Q: What are the two sequences?

A: The target is a bacterial SCP2 domain-containing protein, or possibly one domain of it: MMETFVSRLPAVVNNDPEFANVARFFSADILLECGAKQWLVHVRDGRVAGALGAPRFDTPWDFALRAPEDVWERFTRTLPPPLFTDIWALRMRVPEFRWEGNTLLAVRHARAVARMLELLRTCREQSDGRD

The starting design is an 82-residue minibinder: MSRRERIAKVYKELIDELEKDESKQSYANDLKIVYNILFEDDDPSDNDVENALFYFNVAIDYYEEKYGDKFDELEKELEKLQ

Structure prediction before any mutation:
């Protein structure tokens, strides 16, 4: 599921002109949790420096995005359901999606966060397109 | 009172109104986040304004229709800050 394509995130995001534009000043350590699995995404000055699986439990992060696997599956479809088109819509309308930590940092860079997570769809499409 | 200060006052009044209703706490909290971005600093960057407006527009689209008109008025005033 997400573990099959999340490793593509640095390459996909770092080659996306829209992310480069909206994330110019964005730096954060972001925890992504899909069911029982976690990844730590390191963003530095508008580039993803890494996306590391199974981080240590004591590794610090700025904010976390946590949801069950079925929520992430719906969000990462090429044609997501209506409430699953935008990560901020998930935060506002889907109770199983939980957003924790430095809220102000995330919203100060809301366009960058939204674009990076939207690009998970591209990661999934590239993974699905491989035989 | 400057235009920025007038807009900030309208924001605070709406936040205070929403906080009186327990069912509206998430609306109030989201509006506080926008307020903090725009008015915590005397001269917010263009990037801060753009992200605040983006987040505000998403919040309006997904909360409740009956408060959308009040948020539309705030959006128009925020766009004047550039």
């Amino acid at each position: 599921m997400m573990e099959t394509f999340v490793s593509r995130l640095p390459a996909v995001v770092n080659n996306d002109p829209e992310f480069a534009n909206v994330a110019r000043f964005f730096s954060a350590d972001i925890l992504l949790e899909c069911g029982a699995k976690q990844w730590l995404v390191h963003v530095r000055d508008g580039r993803v420096a890494g996306a590391l699986g199974a981080p240590r439990f004591d590794t610090p992060w700025d904010f976390a995005l946590r949801a069950p696997e079925d929520v992430w599956e719906r969000f990462t479809r090429t044609l997501p359901p209506p409430l699953f088109t935008d990560i901020w819509a998930l935060r506002m309308r889907v109770p199983e999606f939980r957003w924790e930590g430095n809220t102000l940092l995330a919203v100060r860079h809301a366009r960058a966060v939204a674009r990076m997570l939207e690009l998970l769809r591209t990661c999934r499409e590239q993974s699905d397109g491989r035989d | 009172m400057s235009r920025r200060e007038r807009i900030a006052k309208v924001y605070k009044e709406l936040i205070d109104e929403l906080e009186k209703d327990e069912s509206k706490q998430s609306y109030a909290n989201d509006l506080k986040i926008v307020y903090n971005i725009l008015f915590e600093d005397d001269d917010p960057s263009d990037n801060d304004v753009e992200n605040a407006l983006f987040y505000f527009n998403v919040a309006i689209d997904y909360y409740e229709e009956k408060y959308g008109d009040k948020f539309d008025e705030l959006e128009k005033e925020l766009e004047k800050l550039q």

Q: Where do they meet?

A: The binder's second and third helices lie against a mostly helical patch, where the target's Trp88, Met92, Leu104 and Val107 offer nonpolar surface among several arginines. Here, residues numbered above 82 are the target's, and the rest are the binder's. All structures and outcomes are computed predictions, plausible but untested by experiment.

Q: With the starting design as template, how does the first round go: lysine in place of Phe54 and isoleucine in place of Glu64?

A: It ranks far lower, with no reliable pose. Phe54, on the third helix, rests against Ala110, Arg111 and Ala114, while the loop residue Glu64 has no steady contact. Lysine may be repelled by Arg111, though the two mutations can't be separated.

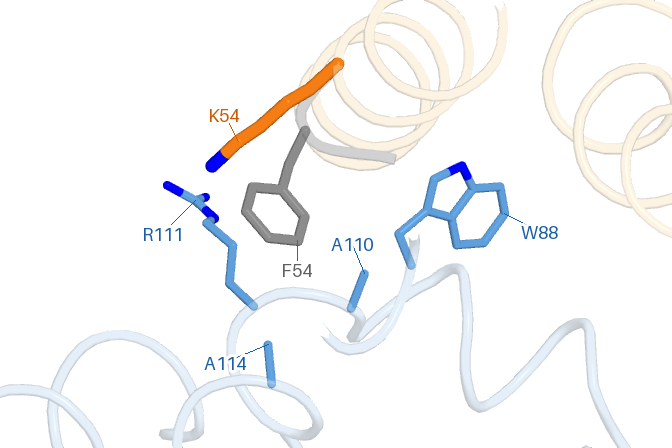
Lysine in place of Phe54 near Trp88, Ala110, Arg111 and Ala114, with the old side chain gray, the new orange and target residues blue. These views use one predicted model apiece and draw its polar contacts as dashes; a bond that most other predictions lack is treated as absent in the text.

Q: What about phenylalanine in place of Tyr55 and arginine in place of Ala59?

A: The pair underperforms in silico, leaving placement uncertain. On the third helix, Tyr55 touches Trp88, Met92 and Val107 and hydrogen-bonds to Arg91, while Ala59 meets Met92. Phenylalanine lacks the bonding hydroxyl, and arginine may crowd a nonpolar spot.

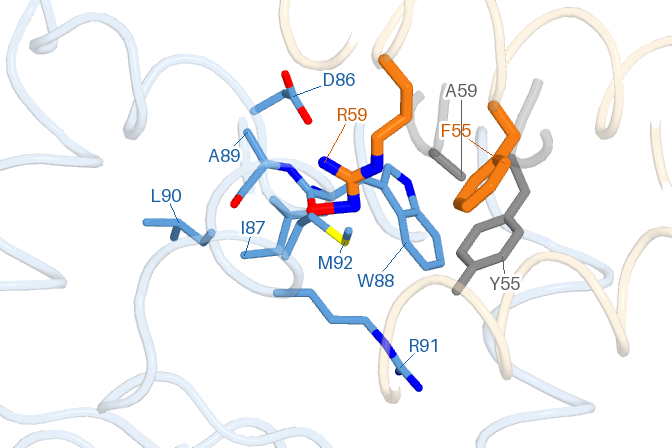
Phenylalanine in place of Tyr55 and arginine in place of Ala59, near Trp88, Arg91 and Met92.

Q: And lysine in place of Ile33, with glutamate in place of Asp61?

A: This is predicted to be harmful, and no clear pose emerges. Ile33, on the second helix, covers Thr103 and Val107, where a charge would probably be costly to bury. Asp61, on the third, only grazes Arg93.

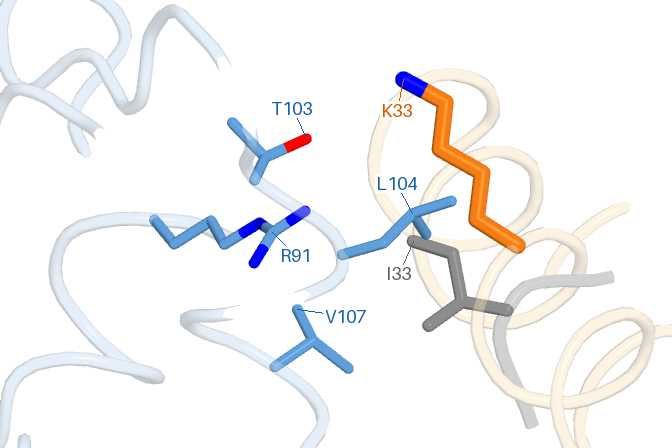
Lysine in place of Ile33, near Thr103, Leu104 and Val107.

Q: How about aspartate in place of Asn51 and leucine in place of Ala59?

A: The design ranks lower, without a dependable pose. From the third helix, Asn51 hydrogen-bonds to the backbone of Arg108, Ala110 and Arg111. Its amide can both donate and accept, whereas aspartate only accepts. Leucine might also be too bulky beside Met92.

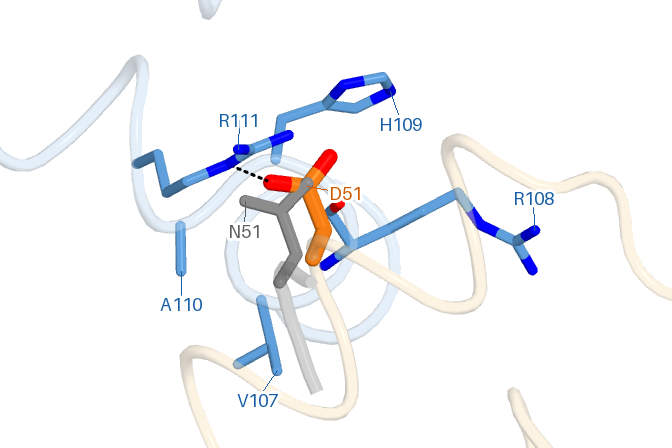
Aspartate in place of Asn51, beside the target stretch from Val107 to Arg111.

Q: What comes of phenylalanine in place of Ile33 and tyrosine in place of Ile37?

A: They underperform badly in silico, and docking becomes uncertain. Ile37 lies a helical turn beyond Ile33, against Leu104, Val107 and Arg108. Two rigid rings may not fit where the isoleucines do.

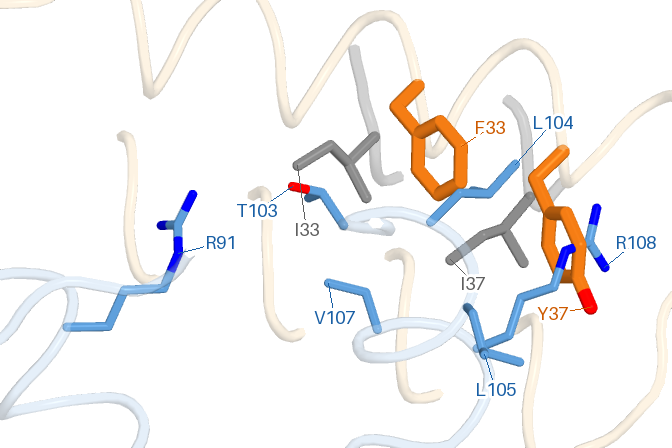
Phenylalanine in place of Ile33 and tyrosine in place of Ile37, overlaid on the earlier pose near Leu104, Val107 and Arg108.

Q: And arginine in place of Ser26, with tyrosine in place of Phe54?

A: This ranks far higher and becomes the template. Tyr54 keeps the old ring's contacts, adds Trp88 and hydrogen-bonds to Asp86. On the second helix, Ser26 has no steady partner, but Arg26 reaches Arg91 and bonds to its backbone despite their like charges. Tyr55 also gains Trp99. Either mutation could drive the gain.

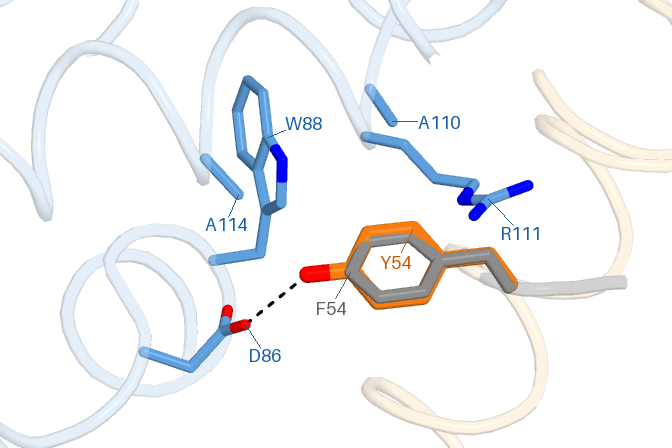
Tyrosine in place of Phe54, near Asp86, Trp88, Ala110, Arg111 and Ala114.

Q: What of methionine in place of Tyr27 and leucine in place of Ile33?

A: The pair outperforms the template in silico, and both are carried forward. Ile33 by now touches Trp99, Leu104 and Val107; leucine keeps these and adds Thr103, suggesting that its branching fits better. Position 27, on the same helix, has no steady contact either way, but an indirect contribution remains possible.

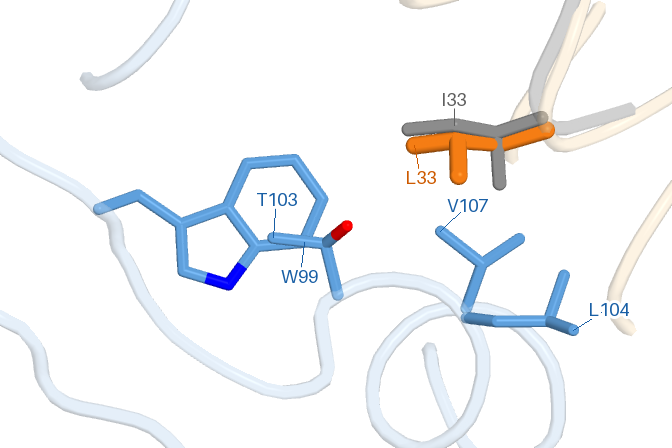
Leucine in place of Ile33, near Trp99, Thr103, Leu104 and Val107.

Q: How does leucine in place of Asp30 fare, with serine in place of Asn51?

A: The predicted harm is large, with no trustworthy pose. Leucine cannot form the salt bridge that Asp30 makes from the second helix to Arg91, and serine is probably too short to reproduce Asn51's backbone bonds.

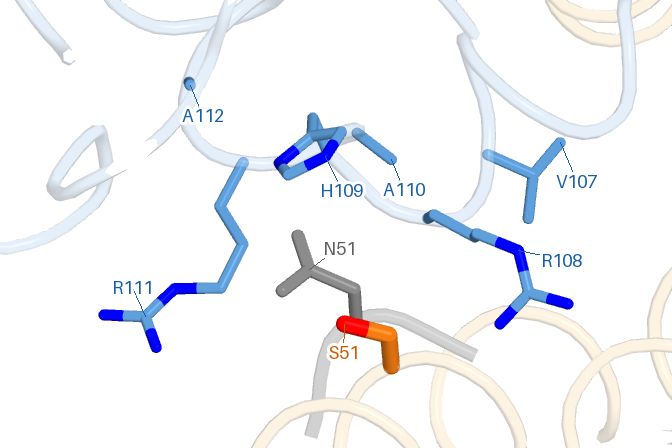
Serine in place of Asn51, overlaid on the earlier pose near Arg108, Ala110 and Arg111.

Q: And serine in place of Asp48, with glutamine in place of Ala59?

A: Together they rank lower. On the third helix, position 48 trades a salt bridge to Arg108 for a hydrogen bond, while the binder's Asp41 gains a bridge to that arginine. Gln59 still touches Met92. The contacts don't clearly explain the drop.

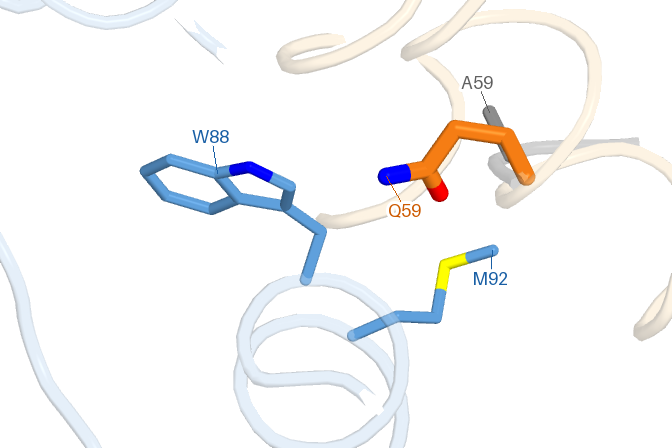
Glutamine in place of Ala59, near Trp88 and Met92.

Q: What about alanine in place of Arg26 and asparagine in place of Ile37?

A: That ranks far below the template, and its position is unresolved. In this template Arg26 merely brushes Met92, so the likelier cause is a polar amide replacing Ile37's nonpolar contact with Leu104, Val107 and Arg108.

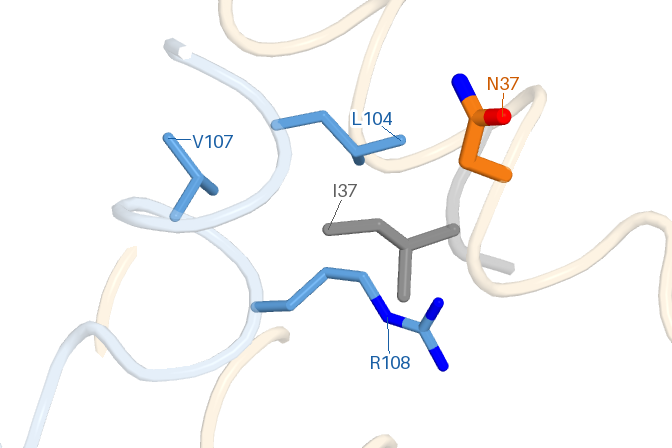
Asparagine in place of Ile37, near Leu104, Val107 and Arg108.

Q: Threonine in place of Leu33 and glutamate in place of Tyr62?

A: These are predicted to be very harmful, leaving no settled pose. Threonine is smaller and more polar, so it probably covers Trp99, Leu104 and Val107 poorly. Glutamate removes the third-helix ring lying against Met92 and Arg93.

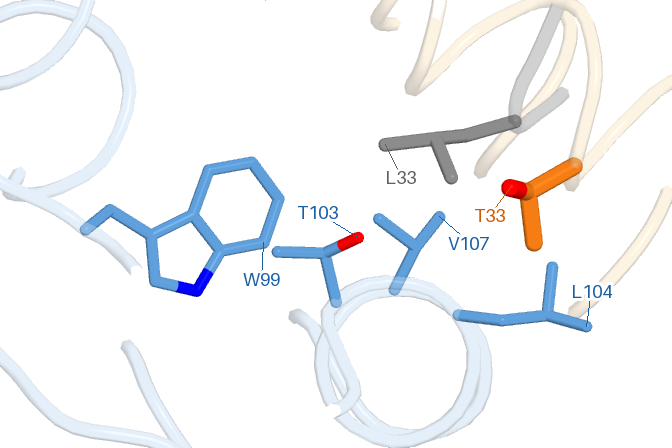
Threonine in place of Leu33, overlaid on the earlier pose near Trp99, Thr103, Leu104 and Val107.

Q: What happens with aspartate in place of Glu50 and lysine in place of Tyr55?

A: The design ranks much lower and isn't placed reliably. Aspartate shortens the third-helix side chain that forms a salt bridge with Arg111. Lysine would bring positive charge close to Arg91 and remove the ring contacting Trp88, Met92, Trp99 and Val107.

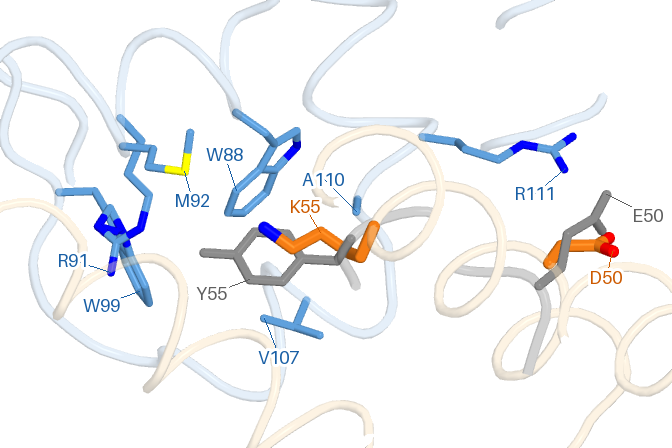
Lysine in place of Tyr55 and aspartate in place of Glu50, near Trp88, Arg91, Met92 and Arg111.

Q: And aspartate in place of Tyr54, with valine in place of Tyr55?

A: The variant underperforms in silico. Asp54 gains a salt bridge to Arg111 but loses Asp86, Trp88 and Ala110, while Val55 keeps only Trp88. Leu33 also loses Trp99. The new charge pair apparently can't compensate for two missing rings.

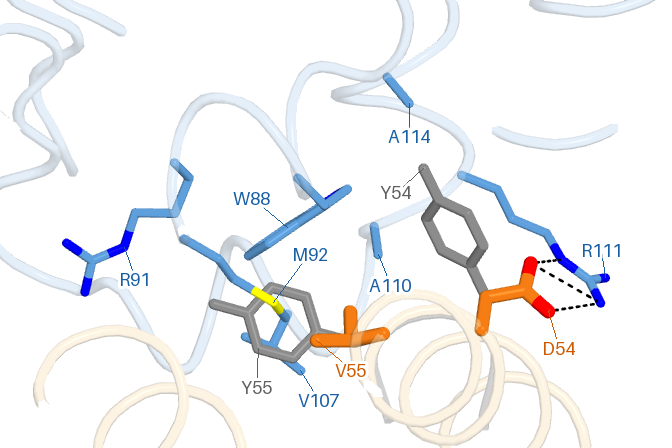
Aspartate in place of Tyr54 and valine in place of Tyr55, near Trp88, Met92, Ala110 and Arg111.

Q: How does leucine in place of Asp48 do?

A: It is predicted to be helpful and joins the template. The salt bridge to Arg108 gives way to packing against that arginine, plausibly along its nonpolar stem. Elsewhere, Arg26 gains contact with Arg91 and the binder's Val58 loses Ala89. Exposed salt bridges compete with water, so packing may be worth more here.

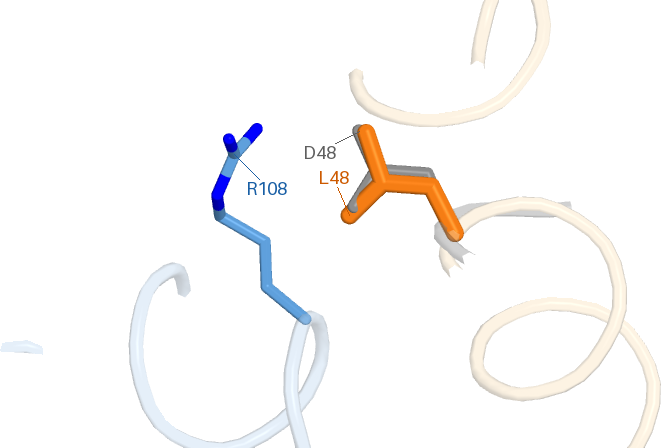
Leucine in place of Asp48, beside Arg108.

Q: What about tryptophan in place of Asp30 and glutamine in place of Leu48?

A: The ranking falls sharply, and no convincing pose remains. Tryptophan removes the charge paired with Arg91 and adds considerable bulk, while polar glutamine may pack less well on Arg108.

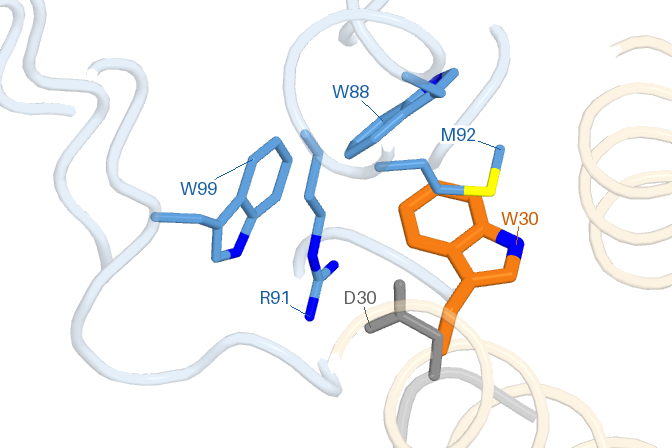
Tryptophan in place of Asp30, near Trp88, Arg91, Met92 and Trp99.

Q: And valine in place of Tyr63?

A: This single mutation ranks far lower. Tyr63 reaches Met92 from the loop after the third helix, whereas valine makes no steady contact. Tyr62 also loses Met92, though Val58 regains Ala89. The ring probably helps enclose the methionine and position its neighbour.

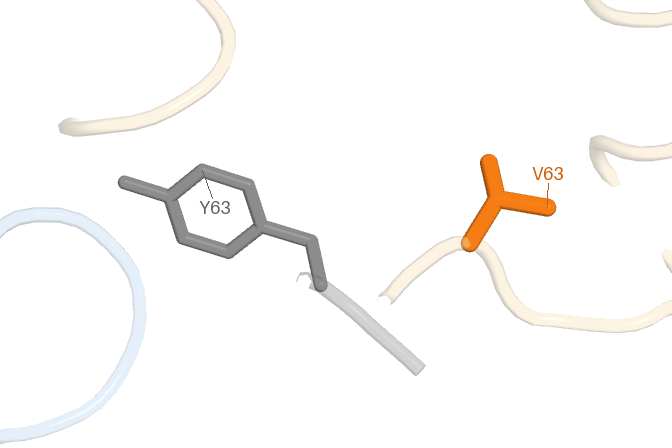
Valine in place of Tyr63, with the old binder overlaid on the new pose and no target residue close enough to draw.

Q: Which design is best overall?

A: The one carrying Arg26, Met27, Leu33, Leu48 and Tyr54. It ranks far above the start, with a confidently predicted interface.

Its sequence is: MSRRERIAKVYKELIDELEKDESKQRMANDLKLVYNILFEDDDPSDNLVENALYYFNVAIDYYEEKYGDKFDELEKELEKLQ

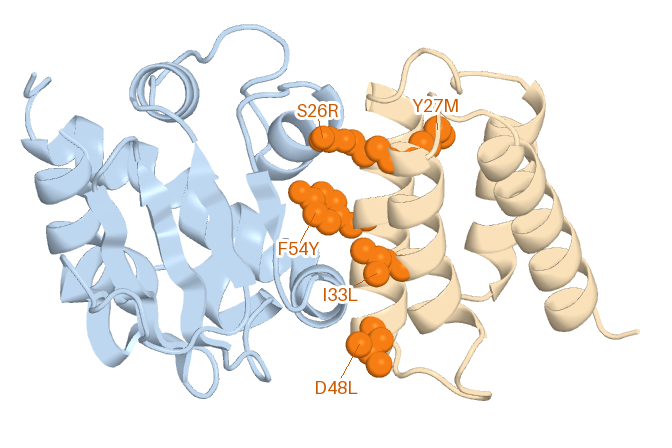
The final complex, with the target pale blue, the binder pale orange and side chains differing from the start as orange spheres.

Q: What does this target want from a binder?

A: The predictions favor medium-sized aliphatic side chains at binder positions 33 and 37, over Leu104 and Val107, and leucine at 48 against Arg108. They favor tyrosines at 54, 55, 62 and 63 around Trp88 and Met92, with Tyr54 bonding to Asp86. Polar anchors complete the interface: Asp30 and Arg26 at Arg91, Glu50 at Arg111, and Asn51 on the target's backbone.

They disfavor polar or aromatic replacements at 33 and 37, enlarging Ala59, disturbing Asp30 or Asn51, and trading the tyrosines for small or charged residues. Only the preferences at 48 and 63 rest on single mutations; the others are inferred from pairs.